# Designing a nanobody against MhqR

The target is the HTH-type transcriptional regulator MhqR from Roseovarius.

Target sequence: MSRTPQNLSAWQVLSRTHRRLQSHLDSALKAEGLPPLDVLDALAALDAGTDGQTAKSLEGRLMLPQYGVSRLLDRMEKDGLIRRVADASDKRLKHVHLTETGRATLAAMVQTRDAALDAFLAPRAKPGQLDRITDLLSLLDQDLSEPTSG

Starting nanobody, numbered sequentially along the chain: QVQLQESGGGLVQAGGSLRLSCAASGQTSGIRRMGWFRQAPGKEREFVALINRSGDRTYYADSVQGRFTISRDNAETTVYLQMNSLKPEDTAVYYCAALSLNPDRDYSIEVYWGQGTQVTVSS

Modelled complex:
């Protein structure tokens, strides 16, 4: 028999839960005067990477289109979280660097997100349940992370 | 608008302990978090530890987890960093940071830095 109803239900719950949890975490950050999760993701990517990353290299790491990355970096630079420096060999290419304010902001955002996530999950999910969902989602994510040819 | 004064740095043998202090003064009512960052020669300043206003939430860099403890005295707006089991790689200038709300509340904060205190761990 087809597994379509079970598969559809799993996808629908996953999709809705992701959107709602993301909104919940964004609200926790906002309550502390901190930027939303997309800024956290960008700061974390810059903190983990080597110096001299570009907007193009961040598109894949953030899973955002070029316009979305550009808007995000513009805001972050205005807020003093990053600086951009033109590449010596290609003046249209700019390297993106964290500022010290950006590093401090990232630390505060991680603390806030982790605390909010813990407060939400601890009373609602047992550690074993979290392990099982992490195992499943990691397998799916690994399969989906490989780009298709062409 | 916020001034931070660190103390407690010095020279210590590997495996030893030090306790850093940071006192905040000025317009401290907006400070939501305080913490410690460190900078070794030739490296970028890196996160060490943060503590929230009430003192009940702490966060540590992986490299110091289990060895360092941050705490605060809310009456004096002072934070402490107890550093145990020190290693040569902990050698750095340690900077106190105070993260304050931006008056705009437009998803930005102000970060104030102390002048730094040197910690040197010899083997």
């Amino acid at each position: 028999m087809s597994r379509t109803p079970q598969n559809l239900s799993a996808w629908q719950v996953l999709s809705r839960t992701h959107r709602r949890l993301q909104s919940h975490l964004d609200s926790a950050l906002k309550a502390e005067g901190l930027p939303p999760l997309d800024v956290l993701d960008a700061l974390a990517a810059l903190d983990a990477g080597t110096d001299g990353q570009t907007a193009k290299s961040l598109e894949g790491r953030l899973m955002l289109p070029q316009y979305g990355v550009s808007r995000l970096l513009d805001r972050m630079e205005k807020d003093g979280l990053i600086r951009r420096v033109a590449d010596a060999s290609d003046k249209r290419l700019k390297h993106v660097h964290l500022t010290e304010t950006g590093r401090a902001t990232l630390a505060a955002m991680v603390q806030t997100r982790d605390a909010a996530l813990d407060a939400f999950l601890a009373p609602r999910a047992k550690p074993g349940q979290l392990d099982r969902i992490t195992d499943l989602l990691s397998l799916l994510d690994q399969d989906l992370s490989e780009p298709t040819s062409g | 608008q916020v001034q931070l004064q660190e103390s407690g740095g010095g020279l210590v043998q590997a495996g030893g302990s030090l306790r850093l202090s940071c006192a905040a003064s000025g317009q401290t009512s907006g400070i939501r978090r305080m913490g410690w960052f460190r900078q070794a020669p030739g490296k970028e300043r890196e996160f060490v530890a943060l503590i929230n206003r009430s003192g009940d939430r702490t966060y540590y860099a992986d490299s110091v987890q289990g060895r360092f403890t941050i705490s605060r005295d809310n009456a004096e707006t002072t934070v402490y960093l107890q550093m145990n089991s020190l290693k040569p790689e902990d050698t750095a200038v340690y900077y106190c940071a105070a993260l304050s709300l931006n008056p705009d509340r437009d998803y930005s904060i102000e970060v104030y830095w102390g002048q730094g205190t040197q910690v040197t761990v010899s083997s």

All structures and binding outcomes here come from computational prediction, not measurement.

## CDR2 and CDR3 against the target's helices and loop

Q: How does the starting nanobody respond to L50->D, N52->S, Y107->W and I109->L together?

A: It ranks far lower, so the start remains the running best. Originally, binder L50 rests on target A107, binder N52 grazes target Q111, and binder Y107 and I109 gather around target L34. The variant cannot be placed reliably, and no single substitution can be blamed.

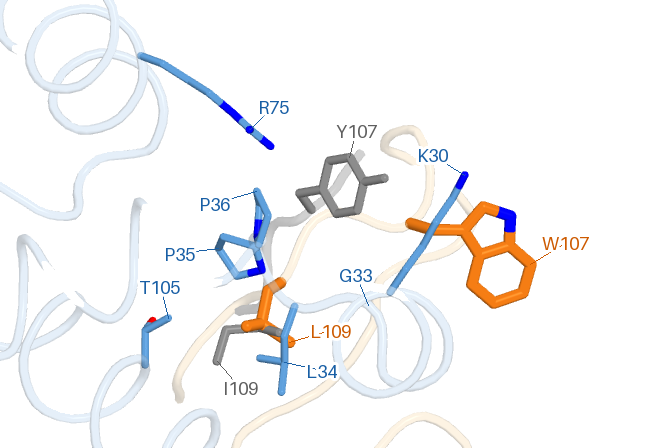
Y107->W and I109->L, overlaid on the earlier pose near target K30, L34, P35 and T105, with old side chains gray, new ones orange and target residues blue. Each close-up shows one of several predicted models, with close polar atoms joined by dashes; some don't hold up in repeat predictions, and the text doesn't count them.

Q: What does L50->N do alone?

A: It is predicted to weaken binding and is dropped. No dependable pose emerges, but a polar amide probably suits the methyl group of target A107 less well than leucine does.

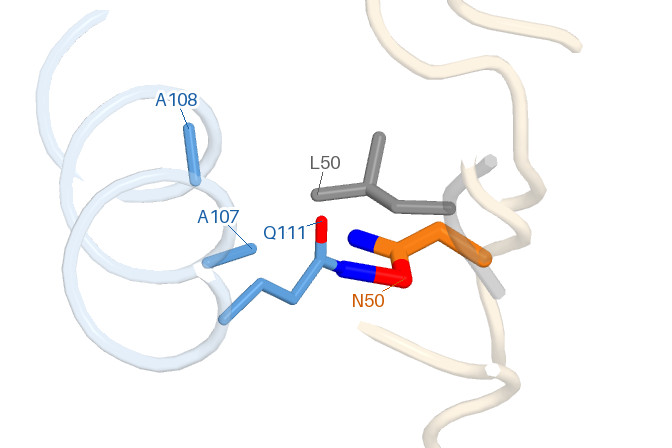
L50->N beside target A107, A108 and Q111.

Q: And L50->I?

A: This ranks higher and becomes the running best. Isoleucine keeps target A107 and also reaches A108 and Q111, although binder I109 loses its contact with target T105. Branching nearer the backbone may fit this alanine-rich stretch of helix better.

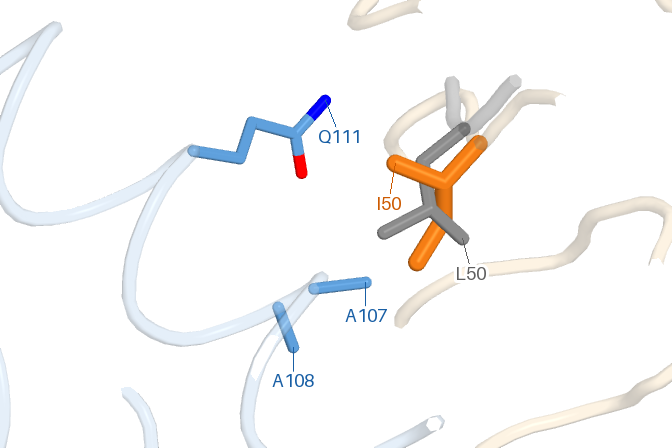
L50->I beside target A107, A108 and Q111.

Q: What follows from combining R57->D, Y107->N and I109->L?

A: The trio is expected to enhance affinity and is carried forward. Binder D57 keeps a backbone hydrogen bond to target Q111 and now lies against it, giving up arginine's contact with target A115 and salt bridge to D118. Binder N107 only brushes target G33, where tyrosine covered L34, P35 and P36, while binder L109 stays on target L34. Binder E44 also loses its salt bridge to target R103. These changes, mostly losses, do not explain the gain.

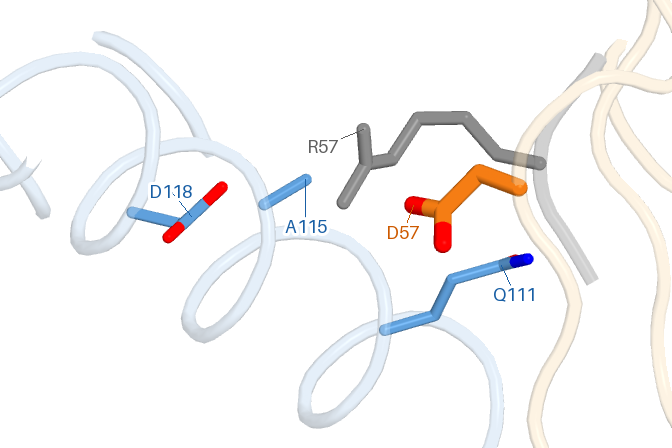
R57->D with target Q111, A115 and D118.

## CDR1 and CDR2 around target E32 and Q111

Q: How does N52->Y fare?

A: It is predicted to weaken binding sharply, so asparagine stays. Binder N52 sits just within reach of target Q111, and the tyrosine variant has no trustworthy pose. The ring may be too bulky for the space beside that helix.

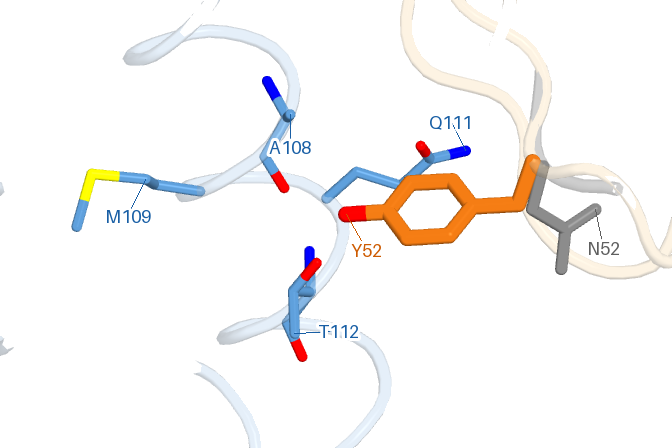
N52->Y, overlaid on the earlier pose near target A108, M109, Q111 and T112.

Q: What is the effect of R33->F?

A: Affinity is expected to rise, making this the running best. Arginine formed a salt bridge with target E32 and hydrogen bonds to Q111 and T112. Phenylalanine gives those up, still lies against target E32 and A108, and adds packing with L34 and Q111. Binder L109 also settles against target G33 with a backbone hydrogen bond. The patch between target L34 and A108 seems to favor a ring over a charge.

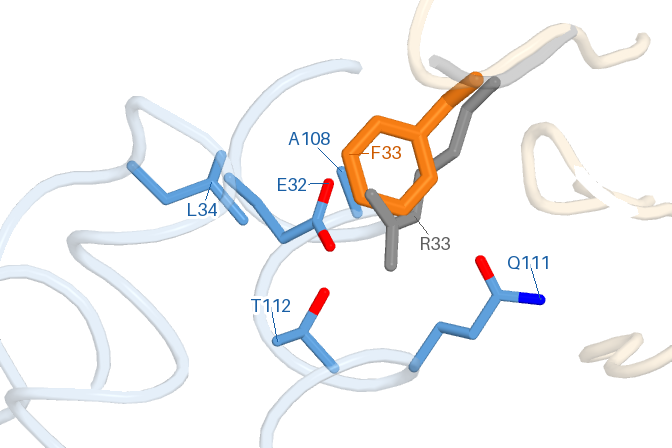
R33->F among target E32, L34, A108, Q111 and T112.

Q: Does D56->G alter the ranking?

A: It ranks about level and is not kept. Neither residue contacts the target consistently, and a new contact between binder D57 and target A115 brings no evident benefit.

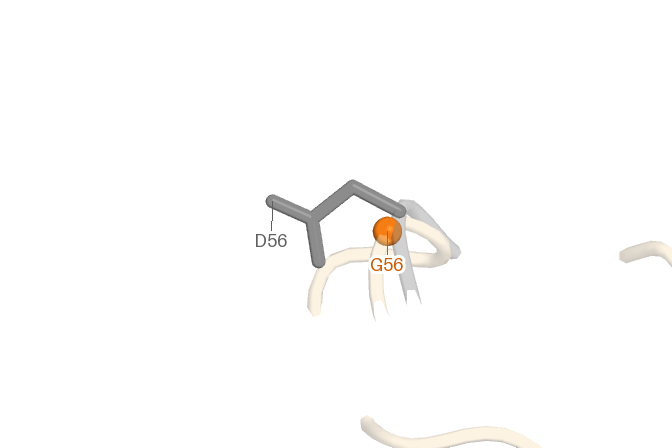
D56->G, with no target residue close enough to draw.

Q: What happens in the round joining R32->D, F33->M and I50->V?

A: The set is expected to reduce affinity greatly and is discarded. In the running best, binder R32 pairs with target E32, while binder F33 and I50 meet the helix around target A108. Aspartate might repel target E32, but without a reliable pose or separate trials the cause stays open.

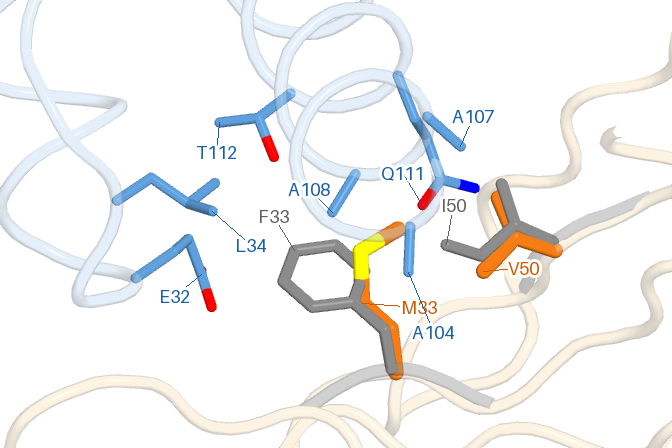
F33->M and I50->V, overlaid on the earlier pose near target E32, L34, A107, A108 and Q111.

## CDR3 and the loop at target G33

Q: What comes of S108->N?

A: Predicted binding is essentially unchanged, and serine stays. Both residues only skim target G33, which suggests that this side chain contributes little.

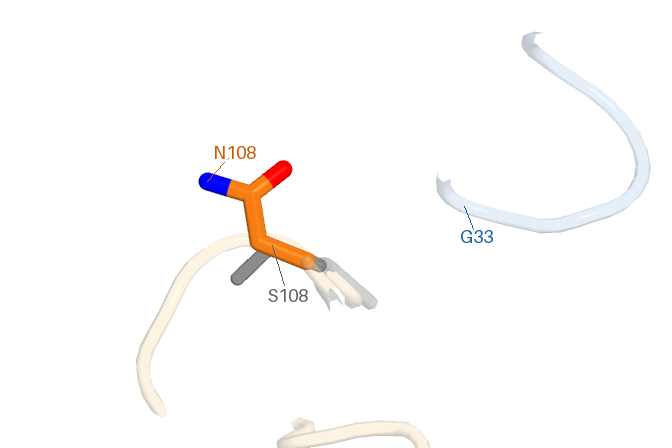
S108->N beside target G33.

Q: What about its neighbor, L109->S?

A: The variant ranks far lower and is set aside. Leucine nestles against target E32, G33 and L34, with a backbone hydrogen bond to G33. With serine the nanobody is modelled in a different pose, where S109 hydrogen-bonds to target D141 and Q142. A sizeable nonpolar side chain probably helps anchor CDR3 at the original site.

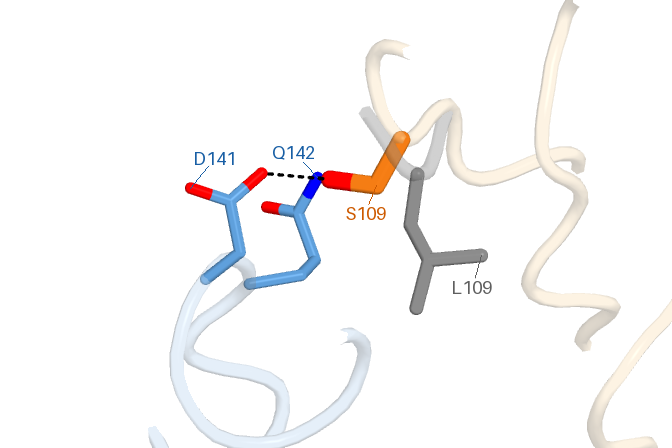
L109->S near target D141 and Q142, with the old binder overlaid on the new pose.

Q: How do G55->S, S100->A, R105->K and D106->P perform together?

A: They are predicted to strengthen binding, and all join the running best. None of the old residues had a lasting target contact. Now binder K105 grazes target K78 and D79, binder P106 grazes target G33, and the other two remain out of steady contact.

Elsewhere, binder N52 gains hydrogen bonds to target E32 and Q111, and binder S108 bonds backbone to backbone with target G33. Target Q111 loses its packing with binder F33 and I50 and its bond with binder D57. Proline may stiffen CDR3 in a useful shape, though no substitution can be credited individually.

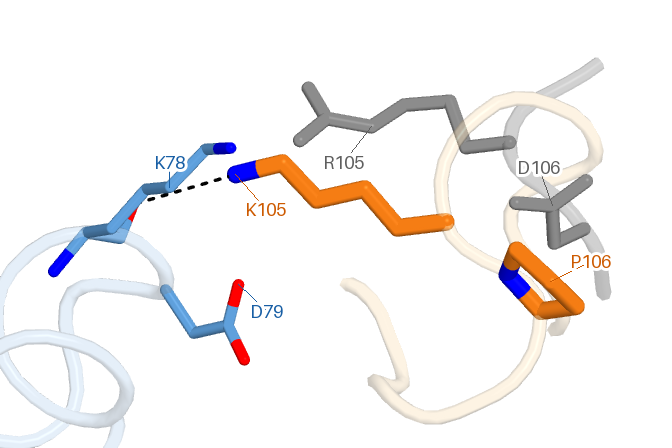
R105->K and D106->P with target K78 and D79.

## Along the helix bearing target V110 to A115

Q: Where does Y59->F rank?

A: About level with the running best, which keeps tyrosine. Phenylalanine loses target A107 but still covers V110 and Q111, so the hydroxyl appears dispensable.

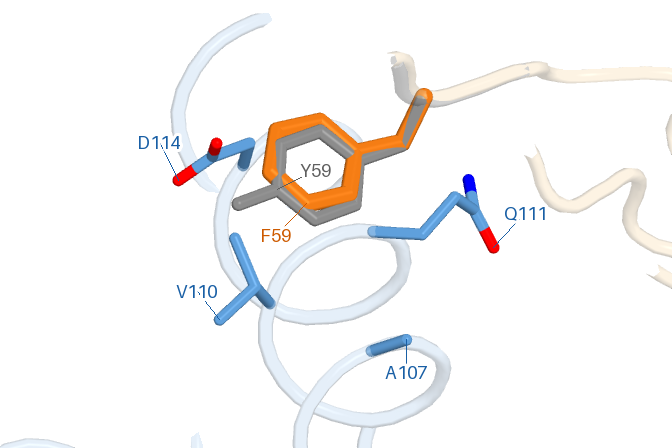
Y59->F with target A107, V110, Q111 and D114.

Q: And Y59->K?

A: Expected affinity hardly moves, and tyrosine again stays. Lysine lies along target V110 and Q111, loses A107 and forms a salt bridge with D114, while binder I50 regains target Q111. The cost of stripping water from the charges may offset the new bridge.

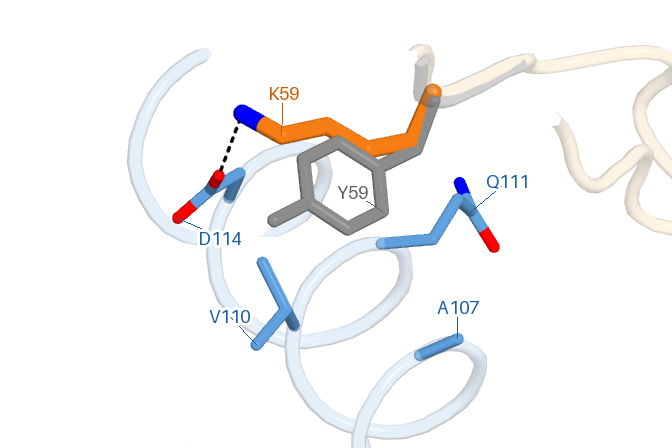
Y59->K with target A107, V110, Q111 and D114.

Q: What does F33->Y change?

A: It leaves predicted binding much the same and is not adopted. The ring keeps target E32, L34 and A108, and tyrosine adds a hydrogen bond to T112. The shared ring packing seems to matter more than that bond.

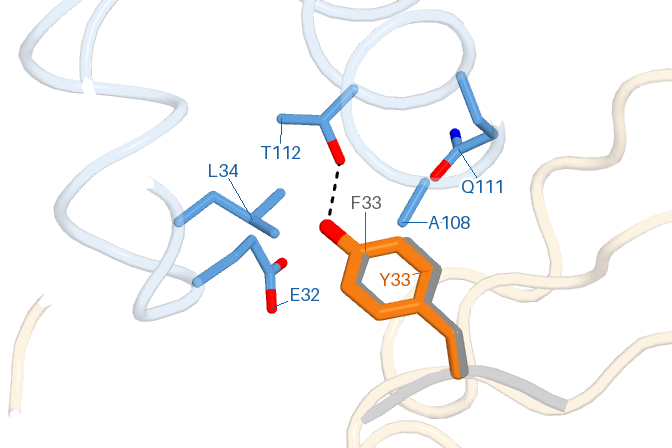
F33->Y among target E32, L34, A108, Q111 and T112.

Q: How does T58->Y compare?

A: It ranks about equal, so threonine remains. Either residue makes only glancing contact with target Q111, suggesting that the larger ring goes unused. Binder D57 picks up target A115 without apparent effect.

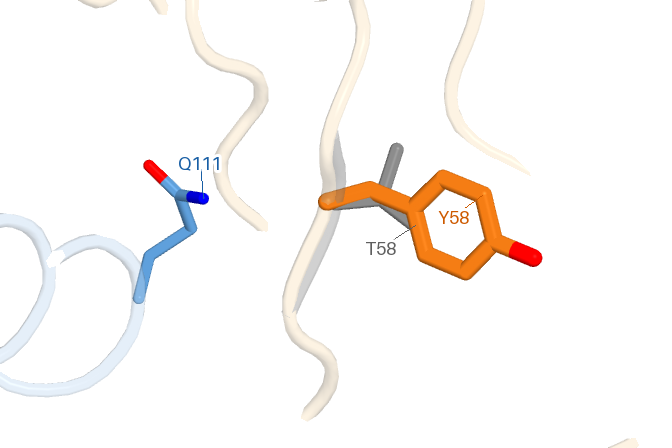
T58->Y beside target Q111.

Q: What results from F33->I, N52->D and L109->I in one round?

A: Binding is predicted to weaken greatly, and the running best stands. The substitutions remove the ring against target L34 and A108, replace the amide bonded to target E32 and Q111 with an acid, and reshape the side chain on target G33 and L34. Repulsion between binder D52 and target E32 is plausible, but no credible pose emerges and the effects cannot be separated.

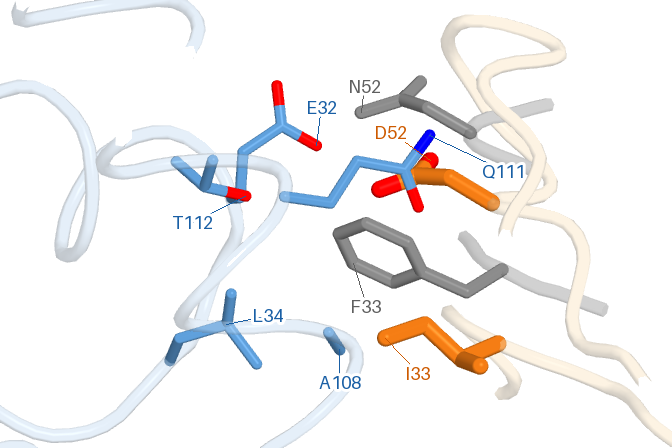
F33->I and N52->D with target E32, L34, A108, Q111 and T112.

## The whole interface

The overall best design ranks far higher than the start and has a confidently predicted interface. It carries R33->F, L50->I, G55->S, R57->D, S100->A, R105->K, D106->P, Y107->N and I109->L.

Final sequence: QVQLQESGGGLVQAGGSLRLSCAASGQTSGIRFMGWFRQAPGKEREFVAIINRSSDDTYYADSVQGRFTISRDNAETTVYLQMNSLKPEDTAVYYCAALALNPDKPNSLEVYWGQGTQVTVSS

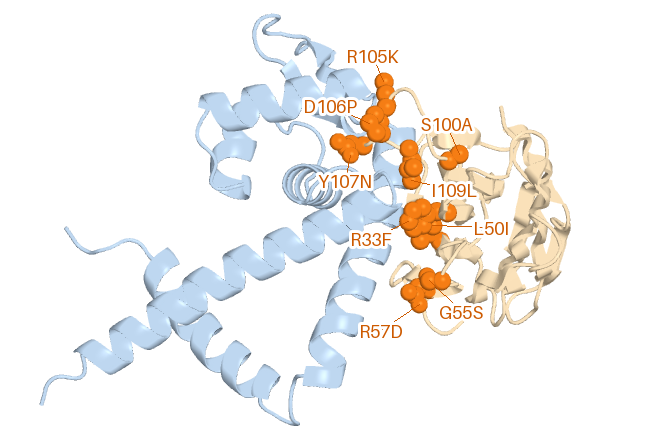
The final complex, with the target pale blue, the binder pale orange and side chains that differ from the start as orange spheres.

The predictions favor nonpolar cover for target L34, A107 and A108: an aromatic ring at binder position 33, isoleucine at 50 and an aliphatic residue such as leucine at 109. Beside these, binder N52 supplies hydrogen bonds and binder R32 pairs with target E32, while the CDR3 backbone bonds to target G33.

Binder F37, F47, L99, V111 and W113 cover the target helix from E100 to A107, and binder E44 and R45 form salt bridges with target R103 and E100, respectively. These positions are never varied, so their preferences are untested. Binder positions 56, 58, 59 and 108 tolerate the substitutions tried, and an extra polar contact at 33 or 59 brings no clear gain.

The predictions disfavor small polar residues at binder positions 50 and 109 and a bulky ring at 52. Acidic side chains facing target E32 also look risky, although that evidence comes only from combined substitutions.